The target is a DUF982 domain-containing protein from Mesorhizobium.

Target sequence: MNCDRDGSRHSSSERITPLRRCCLRSQGVAVMRDEQFDIPVTIESERIGRPLAVTRTVQAASLLVDKWPDEKRGPKYRAALKAMMDAMEQRRAVGSARRAFAAAAKEADVFVREGRH

Starting nanobody, numbered sequentially along the chain: QVQLVESGGGLVQAGGSLRLSCAASGITVSEYFMAWYRQDPGKQRALVARIFRRGRTDYDDSVKGRFTISRDNAKNTVHLQMNSLKPEDTAVYYCNAASLSRLLFYWGQGTQVTVSS

In silico complex, binder last:
């Protein structure tokens, strides 16, 4: 039984039948998945002192959250973080999130390349 | 058991203010990336404001300077102070807690904000 489909039609918690209420996912916990990029995004890293190949959604999100300089957090940075979170919730294609991350790297002037070569 | 409970929404005239609160249980808000999202009918949830584990904040451009996210660790709550409200700010606002290391999102049930002309 596909609880997600049925739960979306009865959104009031007081009026949701027990079966549909068990499948409601609009509140509570959602499991994220760490996804591999279709191609790497290579960026400069001042902390590492060499280019860093970014290959996974959690890796990209962690860089954005923990390692991104404050002065480089413009519109592309915000779009990239949202895109990574959306991709890990499976609400966005991983390739779309990767392109958003590449754009954030370009905004921050740390972009090296997309791809292995 | 994790719960995020939003409060403080309601009807307000344009130019007015509201303060949203998110009371958390089952998690410690300082260990999570806490955020406020909004949802318009037929659209995906959009980030409004985020407060990172170390206290740094980030905002959507449309609310910057008008909204302030804050965290009260003693009360285990997160707030969104919404000033200079516009009819365009009308939406359901959701509290979100994210852990990249646990690969989990938690969502509240939402609180309605309606800004009249």
């Amino acid at each position: 039984m596909n609880c997600d489909r049925d739960g979306s039609r009865h959104s009031s918690s007081e009026r949701i039948t027990p079966l549909r209420r068990c499948c409601l996912r609009s509140q509570g916990v959602a499991v994220m998945r760490d996804e591999q990029f279709d191609i790497p995004v290579t960026i400069e890293s001042e902390r590492i002192g060499r280019p860093l190949a970014v290959t996974r959604t959690v890796q990209a999100a962690s860089l954005l959250v923990d390692k991104w300089p404050d002065e480089k957090r413009g519109p592309k940075y915000r779009a990239a973080l949202k895109a990574m979170m959306d991709a890990m919730e499976q609400r966005r294609a991983v390739g779309s999130a990767r392109r958003a991350f590449a754009a954030a790297a370009k905004e921050a002037d740390v972009f090296v390349r997309e791809g292995r070569h | 058991q994790v719960q995020l409970v939003e409060s403080g929404g309601g009807l307000v005239q344009a130019g007015g203010s509201l303060r949203l609160s998110c009371a958390a249980s089952g998690i410690t808000v300082s260990e999570y990336f806490m955020a406020w999202y909004r949802q318009d009918p037929g659209k995906q949830r959009a980030l409004v404001a985020r407060i990172f584990r170390r206290g740094r904040t980030d905002y959507d451009d449309s609310v910057k300077g008008r909204f302030t996210i804050s965290r009260d660790n003693a009360k285990n709550t997160v707030h969104l102070q919404m000033n200079s409200l516009k009819p365009e700010d009308t939406a359901v606002y959701y509290c979100n807690a994210a852990s990249l290391s646990r690969l989990l999102f938690y969502w509240g049930q939402g609180t309605q904000v309606t800004v009249s002309s």

Every structure described here, and every gain, loss or tie in binding, is computed rather than measured.

The first candidate carries Arg56Thr in the binder's CDR2, where the arginine forms a salt bridge with target Asp70 and rests against the like-charged target Arg73. Per the model, binding moves neither up nor down, so the starting design remains the baseline. Thr56 only grazes Arg73. Giving up an attraction and a repulsion together may roughly cancel out.

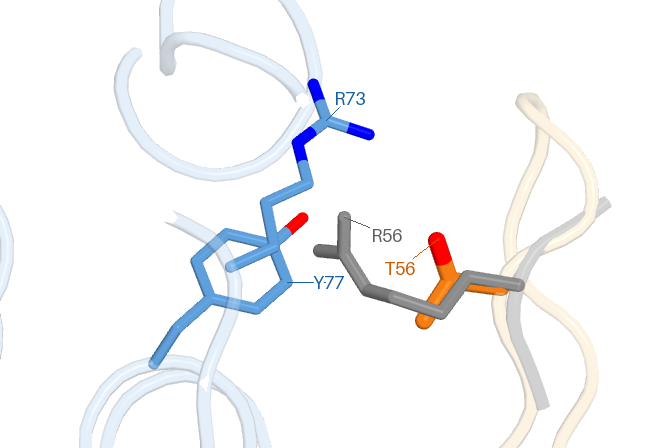
Arg56Thr near target Arg73 and Tyr77, with the old binder laid onto the new pose, the old side chain gray, the new one orange and target residues blue. The close-ups each come from a single predicted structure, whose polar contacts are dashed; a bond that most other predictions lack is treated as absent in the text.

Leu103Phe and Leu104Asn come together in CDR3. Leu103 lies against target Met32 and shares a backbone hydrogen bond with it, while Leu104 covers target Val29 and Val31. Once both replacements are made, the binder is expected to grip more loosely than the baseline. No reliable pose emerges. A polar asparagine may suit the two valines poorly, but its effect cannot be separated from the phenylalanine's.

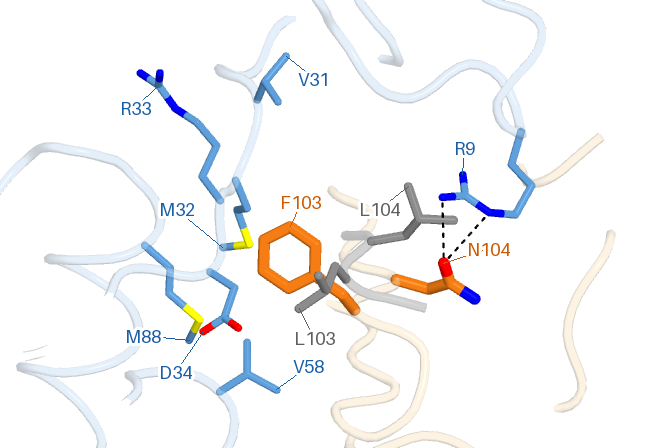
Leu103Phe and Leu104Asn, with target residues including Val31, Met32, Asp34 and Val58.

The next candidate pairs Phe52Val with Leu103Ile, changing a CDR2 ring that contacts target Val65 and Leu81 and the leucine beside target Met32. Placed in the baseline, the pair shifts predicted binding unfavorably. The binder's placement is too uncertain to read contacts from, though valine may be too short to span the ring's two helical partners.

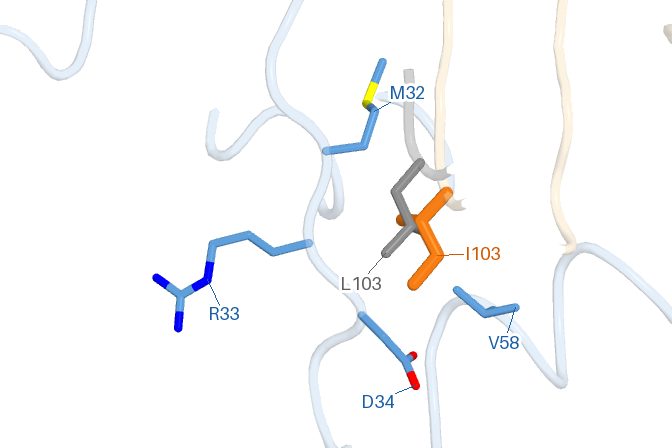
Leu103Ile, with target Met32, Arg33, Asp34 and Val58.

Leu104Ile alone reshapes the side chain over target Val29 and Val31. Modelled binding stays about level, and the replacement is not kept. Ile104 holds on to Val29 but loses Val31, which suggests that this patch of target strand allows some latitude in hydrophobic shape.

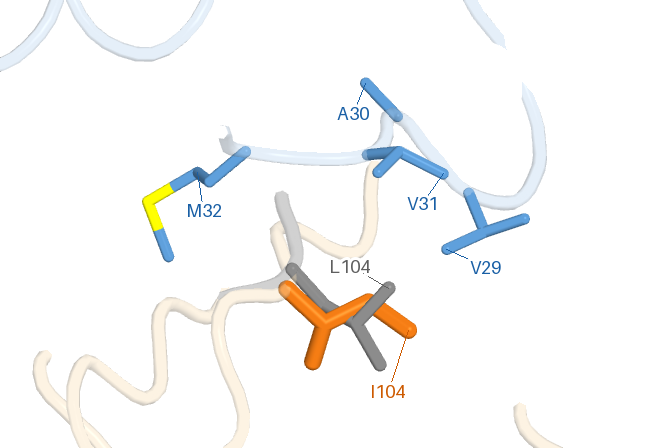
Leu104Ile, with target Val29, Ala30, Val31 and Met32.

Leu104Ile returns alongside Phe52Ser, which removes the ring from target Val65 and Leu81. With both in place, the predicted grip is looser than the baseline's, and the complex has no dependable geometry. Since Leu104Ile is neutral alone, the serine is the likely cause, presumably because it leaves a hydrophobic surface uncovered.

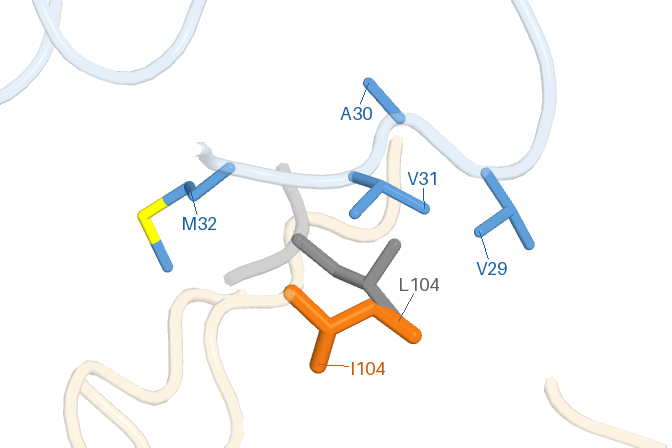
Leu104Ile in the paired candidate, with target Val29 through Met32.

Arg50Tyr and Tyr106Pro change a CDR2 residue that just brushes target Leu81 and Met85 and a CDR3 residue resting on target Val29. Together they shift computed binding unfavorably, with no trustworthy pose to inspect. Proline could distort the stretch where binder Phe105 and Trp107 hydrogen-bond to the target backbone, but neither replacement is tested alone.

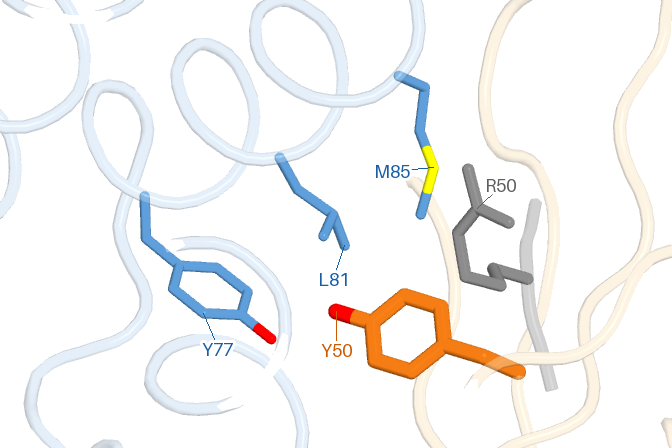
Arg50Tyr, with target Tyr77, Leu81 and Met85.

Arg54Lys and Leu103Lys introduce two lysines. Arg54, in CDR2, has no lasting contact with the target, while Leu103 meets target Met32 through both side chain and backbone. Per the model, binding moves sharply upward, and this candidate becomes the baseline with both replacements.

Lys103 keeps the backbone bond, lies against target Val58 and Asp34, and forms a salt bridge with Asp34. Elsewhere, binder Phe33 gains target Leu81 and Met85, and binder Leu100 gains target Ser62. Lys54 still has no steady partner, so Lys103 is the more plausible contributor, although this pair does not isolate it. Lysine seems suited to the spot because its hydrocarbon stem can cover valine while its charged tip reaches aspartate.

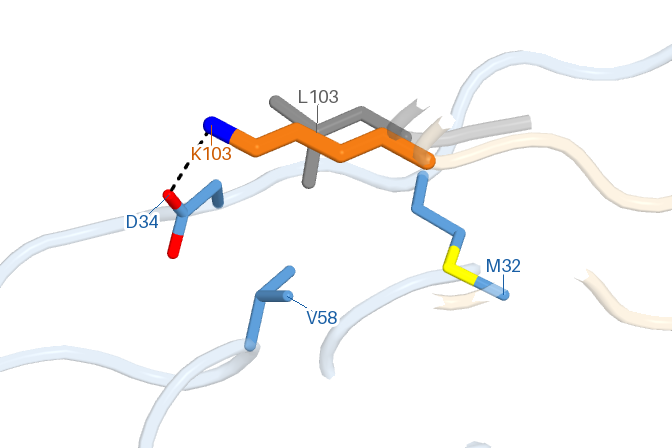
Leu103Lys, with target Met32, Asp34 and Val58.

Leu100Ile and Tyr106Phe follow, both in CDR3. Leu100 sits among target Met32, Val58, Ala61, Ser62, Val65 and Met88, and Tyr106 leans on target Val29. The binder is expected to grip about as tightly as the baseline, which stays unchanged. Ile100 gains target Met85 but gives up Val58, Val65 and Met88. Phe106 retains Val29, suggesting that the ring makes this contact without needing the hydroxyl.

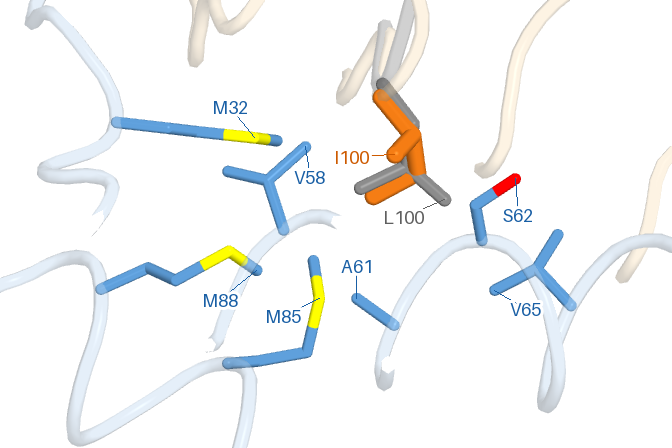
Leu100Ile, with the old binder laid onto the new pose and target residues including Met32, Ala61, Ser62 and Met85.

Phe52Asn puts a small amide where the ring meets target Val65 and Leu81. In the baseline, it causes a large unfavorable shift in predicted binding. Asn52 hydrogen-bonds to the backbone of Val65, but the ring's packing is gone, and binder Phe33 loses target Leu81 and Met85. A new hydrogen bond apparently cannot repay the loss of hydrophobic cover here.

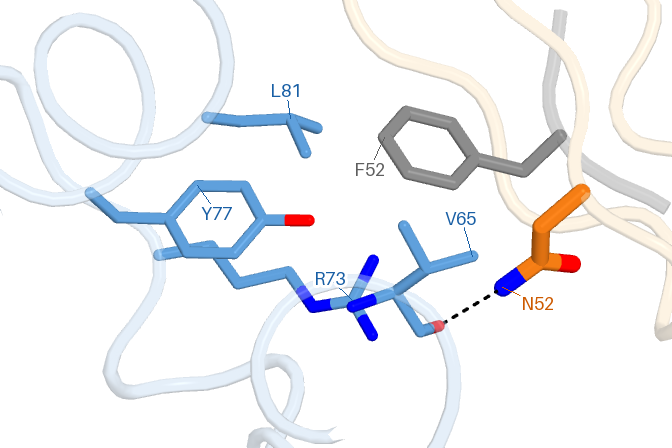
Phe52Asn, with target Val65, Arg73, Tyr77 and Leu81.

Phe105Leu alters a CDR3 residue that bonds to the backbone of target Ala30 and sets its ring against target Met32, Met85, Met88 and Glu89. Modelled binding moves downward from the baseline. Leu105 keeps the backbone bond and touches Ala30, Met32 and Glu89, but no longer reaches Met85 or Met88. The salt bridge from binder Lys103 to target Asp34 also disappears, so the cost may be partly indirect.

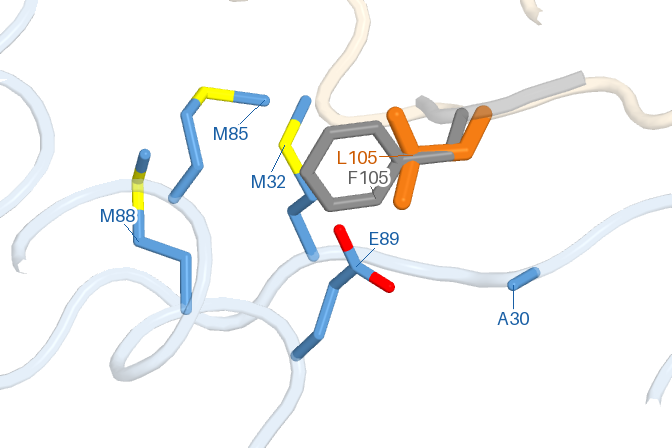
Phe105Leu, with target Ala30, Met32, Met85, Met88 and Glu89.

Lys103Leu and Phe105Tyr restore the original leucine in place of the lysine on target Asp34 and Val58, and add a hydroxyl to the ring among the target methionines. The predicted grip is far looser than the baseline's. Both backbone bonds survive, but Leu103 returns to target Met32 with no salt bridge, and Tyr105 loses target Met85 and Met88. Either loss could contribute.

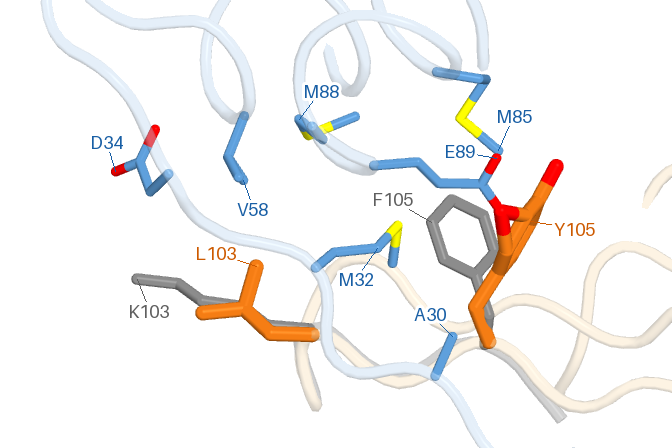
Lys103Leu and Phe105Tyr, with target residues including Met32, Asp34, Val58, Met85 and Met88.

Phe105Leu is next combined with Tyr106Glu, changing the neighboring rings on the target methionines and target Val29. The pair shifts computed binding very unfavorably. Leu105 again misses target Met85 and Met88, binder Lys103 again loses its salt bridge, and Glu106 hardly reaches target Gly28 and Val29. The drop is larger than with Phe105Leu alone, which suggests that a carboxylate is a poor substitute for a ring against valine.

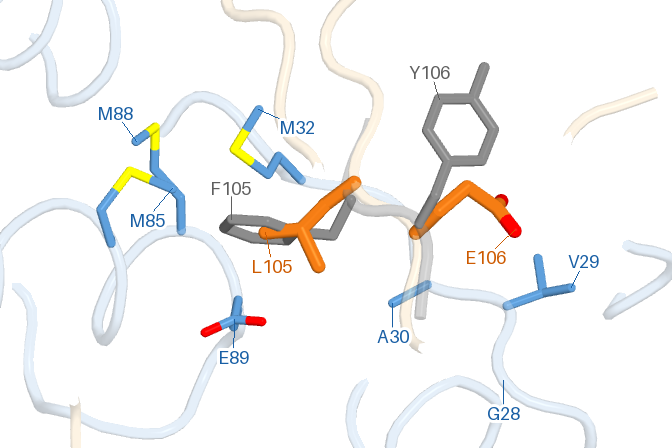
Phe105Leu and Tyr106Glu, with target residues including Gly28, Val29, Met32, Met85 and Met88.

Arg56Glu reverses the charge beside target Arg73, while Leu104Trp enlarges the side chain on target Val29 and Val31. Per the model, binding falls far below the baseline. Glu56 forms a salt bridge with Arg73 but sits near the like-charged target Asp70. Trp104 keeps both valines and adds target Ala30. Repulsion or the bulk of tryptophan may be responsible, but the contacts do not clearly explain so large a fall.

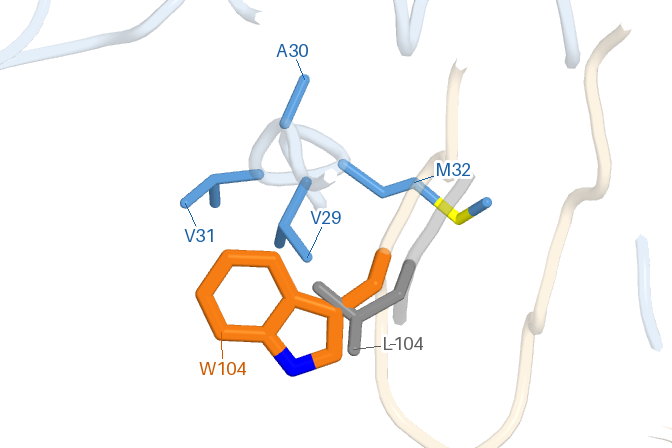
Leu104Trp, with target Val29, Ala30, Val31 and Met32.

Phe52Met and Phe105Ser replace two rings, one on target Val65 and Leu81 and the other on target Met32, Met85, Met88 and Glu89. Once they are made, the binder is expected to hold about as tightly as the baseline, and neither is carried forward.

Met52 retains Leu81. Ser105 keeps Met32 and the backbone bond to target Ala30, and gains a hydrogen bond to Glu89. Binder Tyr37, Leu47 and Arg56 also pick up target Arg91, Lys82 and Asp70, respectively. Methionine may preserve enough hydrophobic reach while the new contacts offset lost packing. Neither ring appears indispensable, at least in this combination.

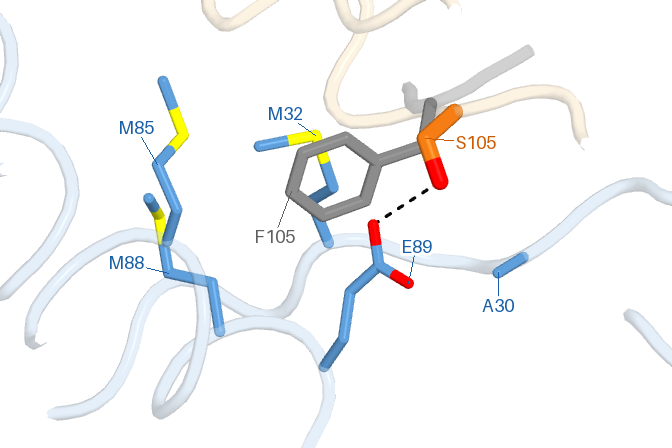
Phe105Ser, with target Ala30, Met32, Met85, Met88 and Glu89.

Lys103Ser shortens the side chain that lies on target Val58 and pairs with target Asp34. Placed in the baseline, it gives a large unfavorable shift in predicted binding. Ser103 retains only the backbone bond to target Met32. Because binder Lys54 is still present, this candidate isolates the value of the Lys103 side chain and supports its role in the earlier gain.

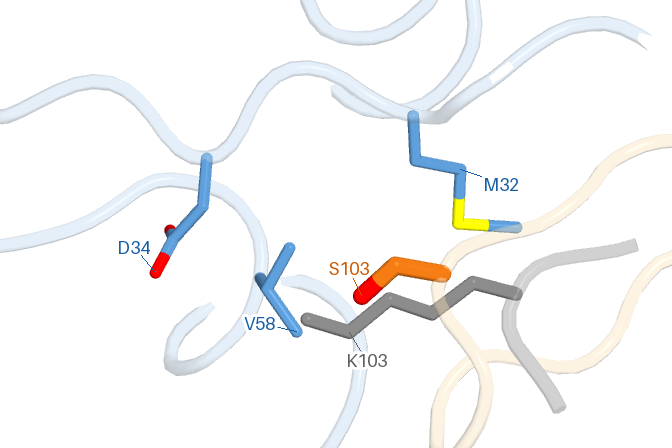
Lys103Ser, with target Met32, Asp34 and Val58.

Leu100Phe brings a ring to the site where leucine touches target Met32, Val58, Ala61, Ser62, Val65 and Met88. Modelled binding moves upward, and the candidate becomes the baseline. Phe100 keeps all those partners and adds target Met85. Binder Arg50 also settles against target Leu81, and binder Arg56 forms a salt bridge with target Asp70. The larger side chain probably fills this mostly hydrophobic pocket more completely, whereas isoleucine only traded contacts.

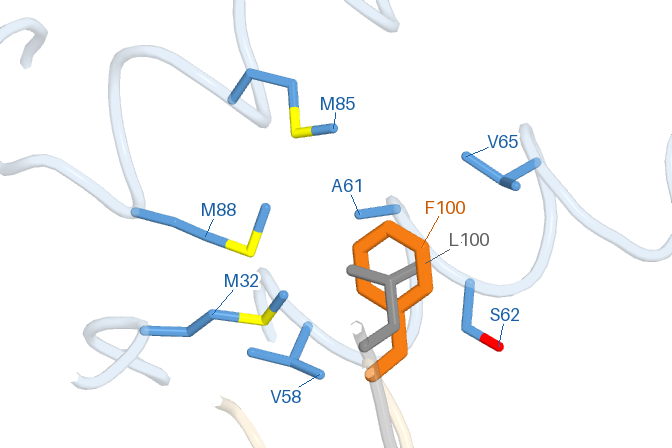
Leu100Phe, with target Met32, Val58, Ala61, Ser62, Val65, Met85 and Met88.

Phe33Leu and Asp58Glu change a CDR1 ring resting on target Val65 and Met85 and a CDR2 aspartate paired with target Arg78. With both made, the binder is predicted to grip more tightly than the baseline, and both are kept. Leu33 retains only Val65, Glu58 merely skims target Tyr77, Arg78 and Leu81, and binder Arg56 loses its bridge to target Asp70. These thinner contacts do not explain the gain, and neither replacement can be credited alone.

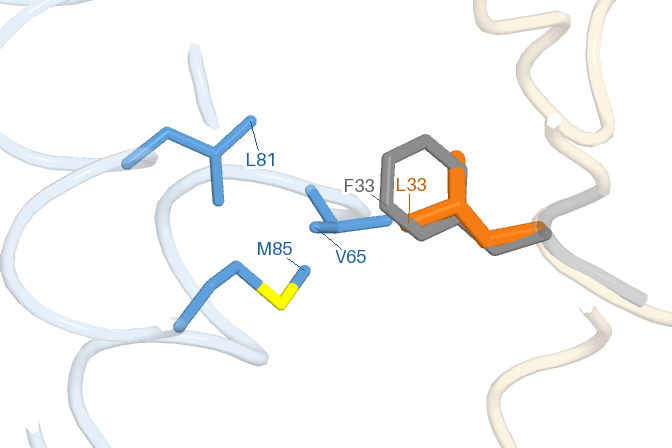
Phe33Leu, with target Val65, Leu81 and Met85.

That candidate is the best overall, with predicted binding far stronger than the starting design's and a confidently modelled interface. It carries Phe33Leu, Arg54Lys, Asp58Glu, Leu100Phe and Leu103Lys.

Final sequence: QVQLVESGGGLVQAGGSLRLSCAASGITVSEYLMAWYRQDPGKQRALVARIFRKGRTEYDDSVKGRFTISRDNAKNTVHLQMNSLKPEDTAVYYCNAASFSRKLFYWGQGTQVTVSS

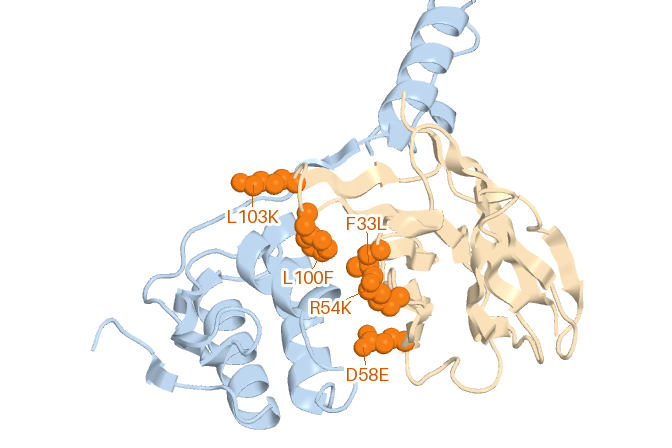
The whole final complex, with the target pale blue, the binder pale orange and the side chains that differ from the start as orange spheres.

The predictions favor a binder whose CDR3 runs along the target strand, with backbone hydrogen bonds from positions 103, 105 and neighboring framework position 107 to target Met32, Ala30 and Gly28. On that footing, the clearest preferences are lysine at 103, reaching target Asp34 and Val58, and phenylalanine at 100, filling the pocket between target Met32 and the helices. Leucine or isoleucine at 104 and an aromatic ring at 106 suit the surface around target Val29. Phenylalanine is a sound default at 105, although serine is tolerated together with Met52.

Outside CDR3, the predictions favor a sizeable hydrophobic side chain at binder position 52, against target Leu81 and Val65. Leu33 and Glu58 are favored as a pair, and binder Arg53 supplies a salt bridge to target Asp66 whose worth is untested. The changes to avoid are small or polar residues at 52, loss of the lysine at 103, leucine at 105 and glutamate at 106. Asparagine or tryptophan at 104, tyrosine at 50 or 105, glutamate at 56 and proline at 106 also deserve caution, though each lowers predicted binding in a pair and is never tried alone.